Designing a minibinder for a PqqD family peptide chaperone

An exposed β-sheet poses two chemical problems for a binder. The backbone groups along its edge need hydrogen-bond partners to replace water, while the side chains on its face need a cover of complementary shape. The HPr-rel-A system PqqD family peptide chaperone from Burkholderiales presented both, at a largely nonpolar site bordered by acidic loops.

Target sequence: MSVALATGRFVFLRPDDVVCHVFSDGVVVYDEADGSVQALSPVAGEALLVCKSAGTIGVAELAARLELDQPSREELDSVSALLGQFESMGFLEHTAA

Starting 63-residue minibinder: MSRSSRRRRGRYSDREIFRLAVEIAVEILRLMSGEPPSVYAIARLLVRVLRLLGARVTRVTFI

Structure prediction before any mutation:
Amino acid sequence: MSVALATGRFVFLRPDDVVCHVFSDGVVVYDEADGSVQALSPVAGEALLVCKSAGTIGVAELAARLELDQPSREELDSVSALLGQFESMGFLEHTAA
Amino acid sequence: MSRSSRRRRGRYSDREIFRLAVEIAVEILRLMSGEPPSVYAIARLLVRVLRLLGARVTRVTFI
């Protein structure tokens, strides 16, 4: 796990531009600002919706909201990787605050 | 309310088109198969419906 990702916060960018529709087996996301469409697994979709609702969130808080009680090192690495993936897709921005 | 400029002077925003496109895609796939369609099948058809209705779609990703 990257130290920067493990200790930082992620801000959800442009929440008013990101529209989600939830299905039982995932989430479809449309970003009105750039015209992107994403189909997300149930876990990835829930994670994105939590990030959008929270506005600002860290790895530990996201893990807790995904109901990972006392998450393992591997589970934290997975949550951190998902946050990094959302950042690379343009949904989140990592900050040191 | 921001609006998108379109060559046809349509007045529906891309998000309004998205919501309609989702409903259209789900109904088409349900009628074709008789079972609830997967989120990935919906997304593939949705992109085609979005473009047909004039919404901008530049990138499609599955995760």
């Amino acid at each position: 796990m990257s130290v920067a990702l493990a200790t930082g916060r992620f801000v959800f960018l442009r929440p008013d531009d990101v529209v989600c529709h939830v299905f039982s087996d995932g989430v479809v996301v449309y970003d009105e600002a750039d015209g992107s469409v994403q189909a997300l697994s149930p876990v990835a979709g829930e994670a994105l919706l939590v990030c959008k609702s929270a506005g600002t969130i860290g790895v530990a808080e996201l893990a807790a909201r995904l109901e990972l009680d006392q998450p393992s090192r591997e589970e934290l690495d997975s949550v951190s990787a998902l946050l990094g993936q959302f950042e690379s897709m343009g949904f989140l921005e990592h900050t040191a605050a | 309310m921001s609006r998108s400029s379109r060559r046809r002077r349509g007045r529906y925003s891309d998000r309004e088109i998205f919501r309609l496109a989702v409903e259209i895609a789900v109904e088409i796939l349900r009628l074709m198969s008789g079972e609830p369609p997967s989120v990935y099948a919906i997304a593939r058809l949705l992109v085609r419906v979005l473009r047909l209705l004039g919404a901008r779609v530049t990138r499609v990703t599955f995760i």

All structures and effects on binding described here were predicted by computation, and none is an experimental result.

In the starting model, the binder's first helix laid F18, V22 and V26 across a target surface formed by V19, H21, F23, V28 and Y30, and binder R15 made a salt bridge with target E32. The second helix contributed V39, Y40, I42, V47 and L50. A binder loop carrying R56 and T58 led into a C-terminal strand, which paired with the backbone of target V37 and A39.

Each round mutated the template, meaning the best design so far, and was judged against it. All mutations refer to binder residues.

1. R56→K left predicted affinity essentially unchanged. Lysine kept the hydrogen bonds to target Y30 and A33 and leaned against target G35 instead of D34, while binder D14 lost contact with target E32. One long, positive side chain apparently served as well as the other, and the template kept arginine.

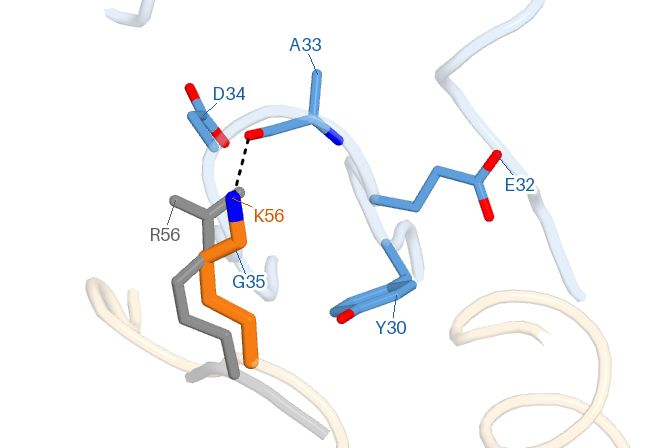
R56→K is shown with the old side chain in gray, the new one in orange, and target Y30, E32, A33, D34 and G35 in blue. In every panel, a dashed line is a polar contact in that particular model; the description keeps to bonds found in a majority of the models.

2. F18→V + I42→F was computed to be strongly unfavorable. In the template, binder F18 lay against target V19, H21, V28 and Y30, and binder I42 against target F23. The variant could not be placed reliably, so its contacts were unknown. Valine may have left a gap, or the new ring at position 42 may have crowded its neighbors.

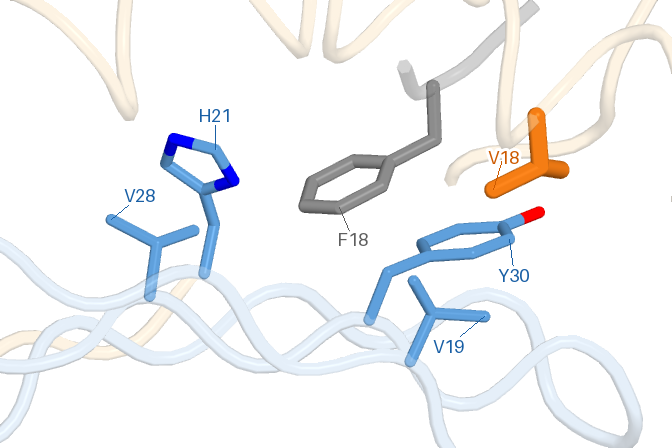
F18→V is shown among target V19, H21, V28 and Y30.

3. With V60→L + T61→R + I63→L, predicted affinity increased. Binder L60 settled onto target V37, which valine had only grazed, and R61 reached target M89 while preserving the strand pairing. Binder L63 traded target M89 for A44 and F86 and added a backbone hydrogen bond to S41. Fuller nonpolar contact and longer pairing plausibly helped, although no single mutation could be credited. This variant became the template.

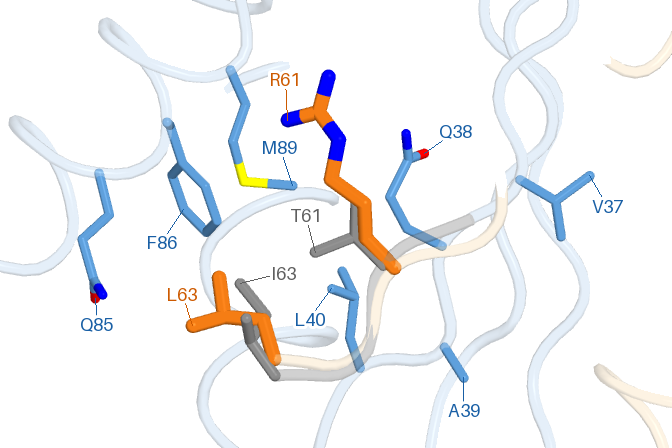
I63→L and T61→R appear beside target V37, A39, L40, F86 and M89.

4. L63→M made no appreciable difference to predicted affinity. Methionine retained the contacts with target L40, A44 and F86 and extended to Q85 and M89, but the backbone hydrogen bond to target S41 disappeared. The gain and loss may have offset each other, and leucine stayed.

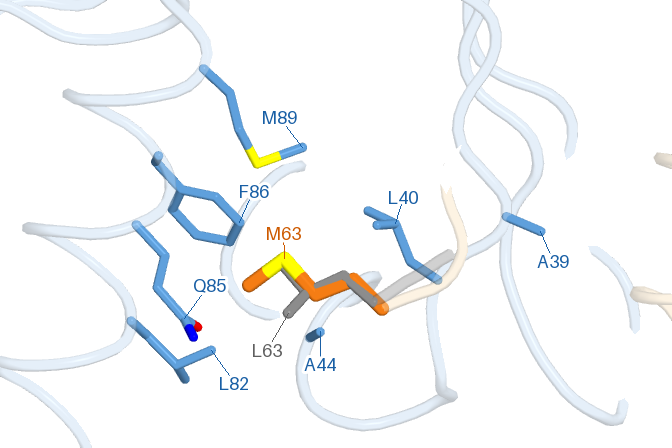
L63→M is drawn with target L40, A44, Q85, F86 and M89.

5. Predicted affinity decreased sharply with R56→D + L60→D. No dependable model of the complex emerged. Binder R56 had rested against target D34, and L60 against target V37, so one new carboxylate would have faced a like charge and the other a nonpolar surface. Either mismatch could have been costly.

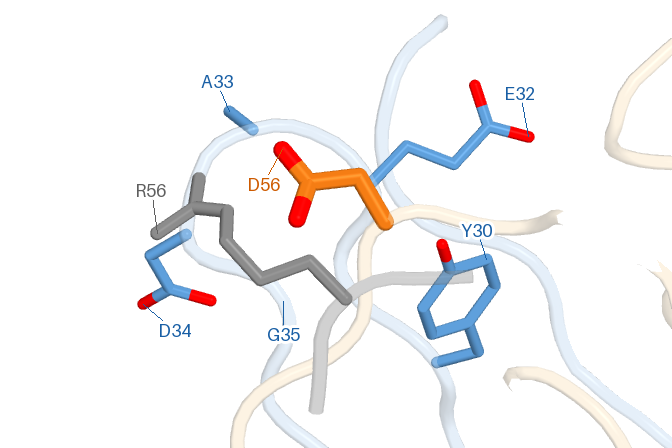
R56→D is shown near target Y30, E32, A33, D34 and G35.

6. The pair F18→Q + R61→H was computed to be highly unfavorable, and its binding geometry was left uncertain. Polar glutamine was probably a poor substitute for a ring that had covered target V19, H21, V28 and Y30. However, a cost from replacing binder R61, which had touched target M89, could not be excluded.

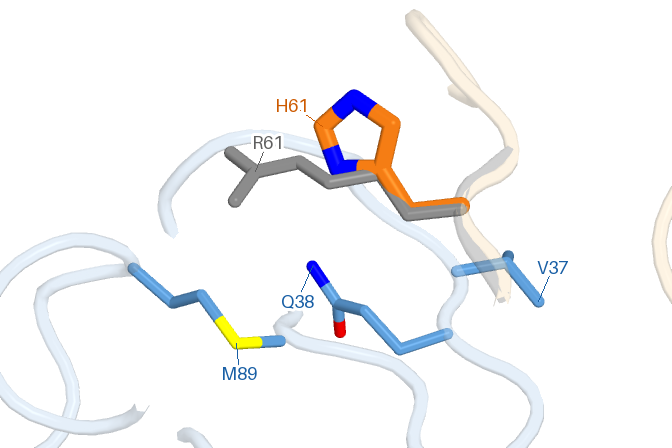
R61→H appears alongside target V37, Q38 and M89.

7. Y40→D + L60→W + R61→L brought a large decrease in predicted affinity. Binder D40 scarcely reached target A39, where tyrosine had rested, and L61 lacked arginine's contact with target M89. Binder W60 still met target V37, but hydrogen bonds from binder T58 to target G35 and from binder L63 to target S41 were lost. The bulky indole may have disturbed the strand, compounding the loss of side-chain contact.

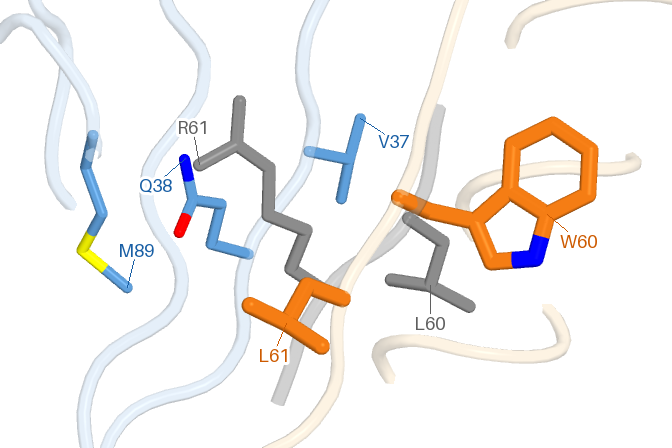
R61→L and L60→W are shown with target V37, Q38 and M89.

8. R56→H + L63→F was computed to be unfavorable. Histidine kept the backbone hydrogen bond to target Y30 but lacked arginine's bond to target A33. Phenylalanine touched target M89 in place of A44 and F86, suggesting that a rigid ring could not sit where leucine had. Either change could have accounted for the result.

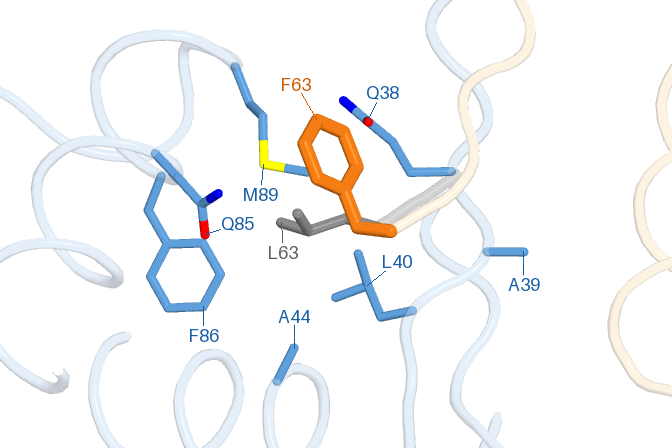
L63→F is drawn among target A39, L40, A44, F86 and M89.

9. The single mutation A43→F greatly decreased predicted affinity. Alanine had only brushed target V28 and A39, whereas phenylalanine pressed against V37, Q38 and A39. Meanwhile, binder Y40, V47 and L50 lost their respective contacts with target A39, V37 and Y30. The ring seemed to act as a wedge, gaining contacts of its own while displacing the second helix.

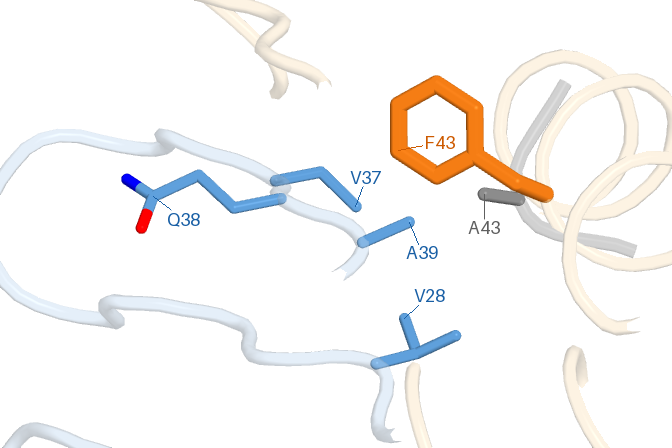
A43→F is shown facing target V28, V37, Q38 and A39.

10. For L46→A + T58→P, the computed effect was strongly unfavorable. Binder T58 had hydrogen-bonded to the backbone of target D34 and G35. Proline, which has neither a hydroxyl nor a backbone NH, made none of these bonds, and binder R56 also lost its bond to target Y30. Alanine gave up leucine's light contact with target V28 and V37 and may also have loosened the binder's core.

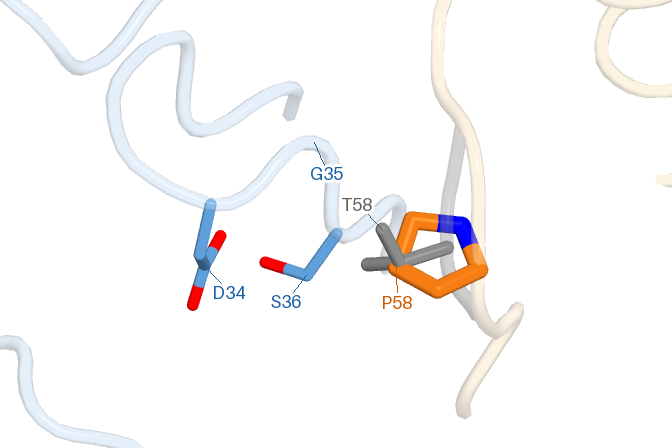
T58→P appears next to target D34, G35 and S36.

11. P36→E increased predicted affinity. Neither residue at this loop position made a persistent contact with the target, so the contacts offered no explanation. Glutamate might have relaxed the loop or tempered the positive charge of the arginine-rich binder. The mutation was carried forward in the template.

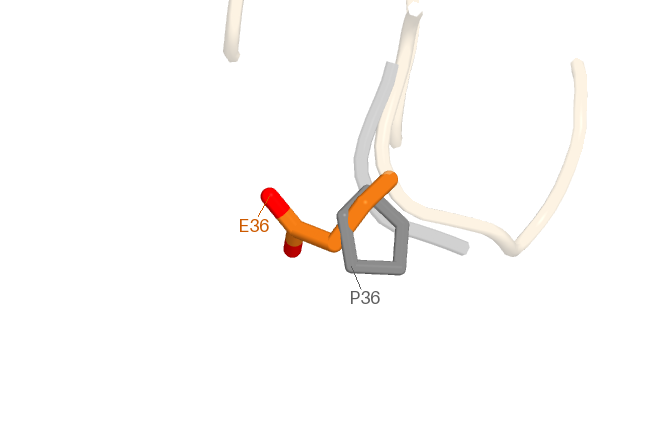
P36→E is shown with no target residue near enough to be drawn.

12. L45→E + L50→M was computed to be favorable. Binder position 45 had no lasting target contact before or after, and M50 lay against target Y30 as leucine had, leaving the gain unexplained by contacts alone. Flexible methionine may have fitted the ring better, or glutamate may have stabilized the helix through nearby binder arginines. Both mutations entered the template.

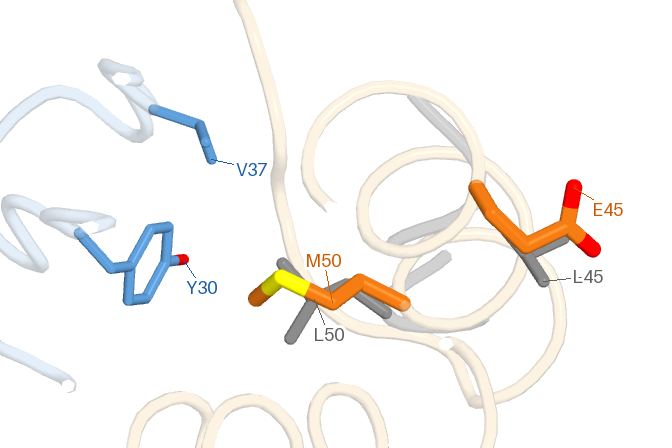
L50→M and L45→E are drawn with target Y30 and V37.

13. After M50→L + F62→V, predicted affinity decreased steeply. Leucine still met target Y30, but valine hardly reached target A39, which binder F62 had covered. Farther away, binder R15 lost hydrogen bonds to target D16 and E32. Because L50 had served in earlier templates, removal of the ring was the likelier main cause, though it was not tested alone.

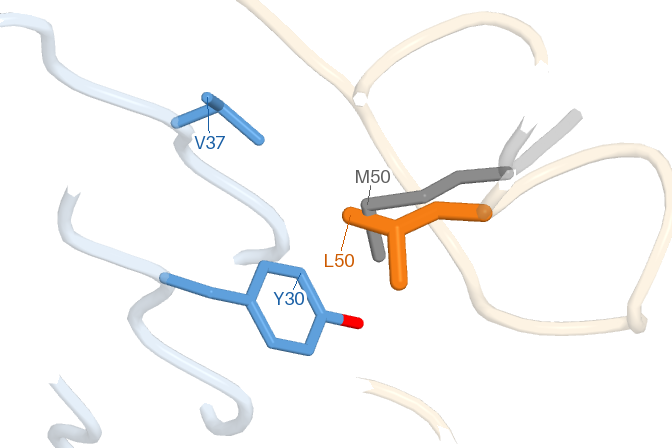
M50→L is shown beside target Y30 and V37.

14. The combination Y40→W + L46→Y + R59→S was computed to be very unfavorable. Tryptophan added a contact with target L40, and tyrosine engaged target V28, Y30 and V37. Serine kept the strand pairing but lost target S36, while binder D14, R15 and L63 lost side-chain packing with target Y30, E32 and Q85, respectively. The larger rings may have improved local coverage at the expense of the overall fit.

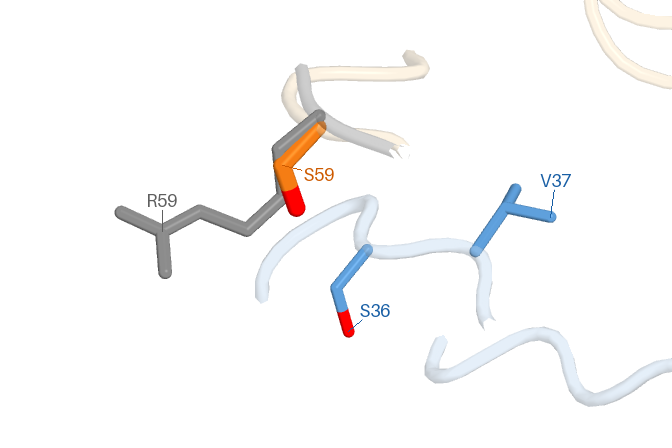
R59→S appears with target S36 and V37.

15. A43→N caused a large decrease in predicted affinity. Asparagine reached target Q38 and A39, but binder R61 lost its backbone hydrogen bond to target A39, and binder T58 lost a bond to target G35. Together with round 9, this suggested that position 43 had little room for a larger side chain, whether polar or nonpolar.

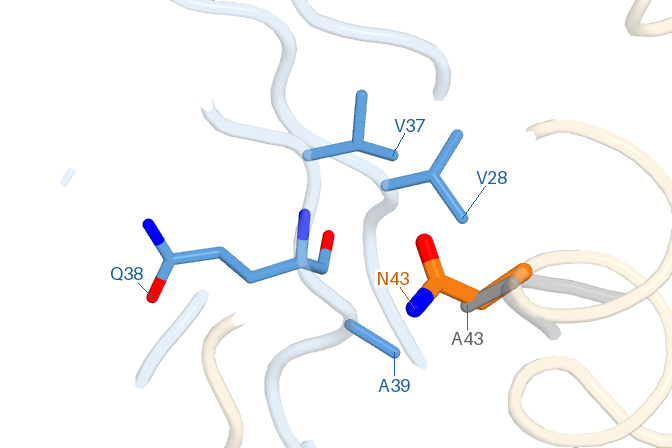
A43→N is drawn opposite target V28, V37, Q38 and A39.

16. R15→M + F18→L + V39→M was computed to be strongly unfavorable. Binder M39 spread beyond valine's contacts to target F23, V27, V28 and A39. However, M15 lost the salt bridge to target E32 and the hydrogen bonds to D16 and E32, and L18 no longer reached target V28 or Y30. These losses on the first helix probably outweighed any benefit at position 39.

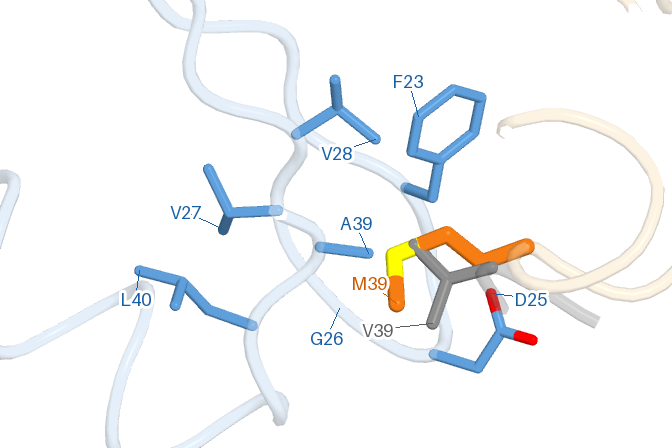
V39→M is shown among target F23, D25, G26, V27, V28 and A39.

17. With L60→K, predicted affinity decreased greatly. Leucine had covered target V37, whereas lysine lay against S36. Nearby, binder T58 lost a hydrogen bond and packing with target G35, and R59 lost contact with target S36. Burying a charge is costly, so this isolated mutation supported the inference that position 60 needed a nonpolar side chain.

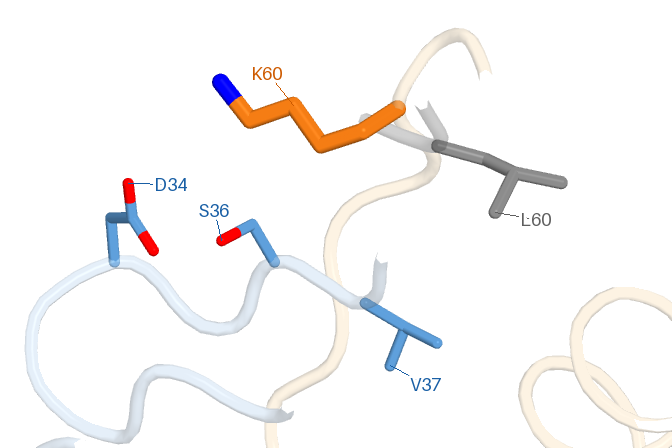
L60→K appears near target D34, S36 and V37.

18. F18→Y + M50→L + R56→L was computed to be highly unfavorable, and no trustworthy bound arrangement was obtained. Tyrosine would have brought a hydroxyl into the patch around target V19 and V28, and L56 could not have supplied arginine's side-chain hydrogen bonds to target A33 and D34. Neither possibility could be separated from the change at binder position 50, beside target Y30.

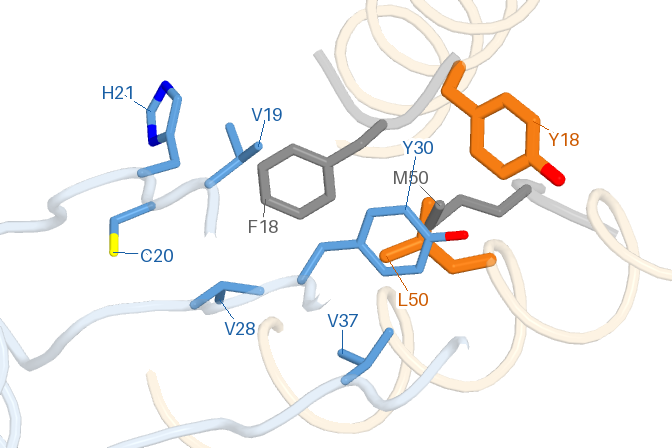
F18→Y and M50→L are shown with the variant overlaid on the template's pose, near target V19, H21, V28, Y30 and V37.

The best design overall was the template established in round 12. It carried P36→E + L45→E + L50→M + V60→L + T61→R + I63→L. Its predicted affinity was far higher than that of the starting design, and its interface was modelled with confidence.

Final sequence: MSRSSRRRRGRYSDREIFRLAVEIAVEILRLMSGEEPSVYAIARELVRVMRLLGARVTRLRFL

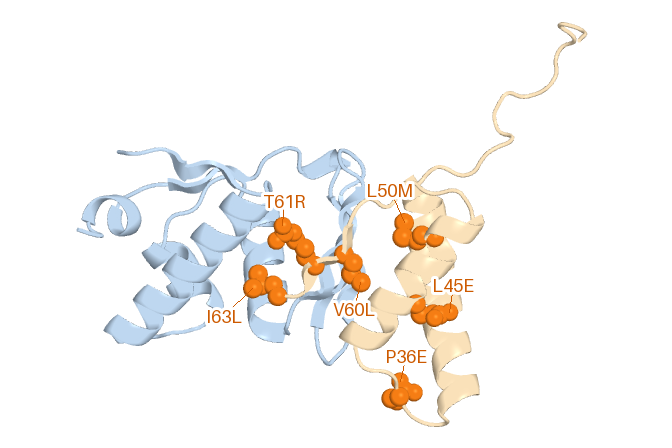
The final complex is shown with the target in pale blue, the binder in pale orange, and side chains that differ from the start as orange spheres.

For this target, the predictions favored a binder that paired a strand with the sheet edge and covered the adjacent face with helices. Binder T58, R59, R61 and L63 carried the backbone pairing with target G35, V37, A39 and S41. The preferred side chains along this stretch were leucine at position 60 against target V37, phenylalanine at 62 against target A39, and leucine or methionine at 63 against target L40, A44 and F86.

On the helices, the favored designs kept phenylalanine at position 18, small alanine at 43, and methionine or leucine at 50 against target Y30. Toward the target's acidic loop, they presented arginine at 15 and arginine or lysine at 56. Glutamate was favorable at position 36 and accommodated at 45, both outside the contact surface.

The predictions argued most directly against enlarging position 43 or placing a charge at 60. Replacing F18, shrinking F62, and introducing aspartate at 56 or proline at 58 also appeared unfavorable, although these were tested only alongside other mutations. Additional contacts were generally not favored when they came at the cost of existing hydrogen bonds or the seating of the helices.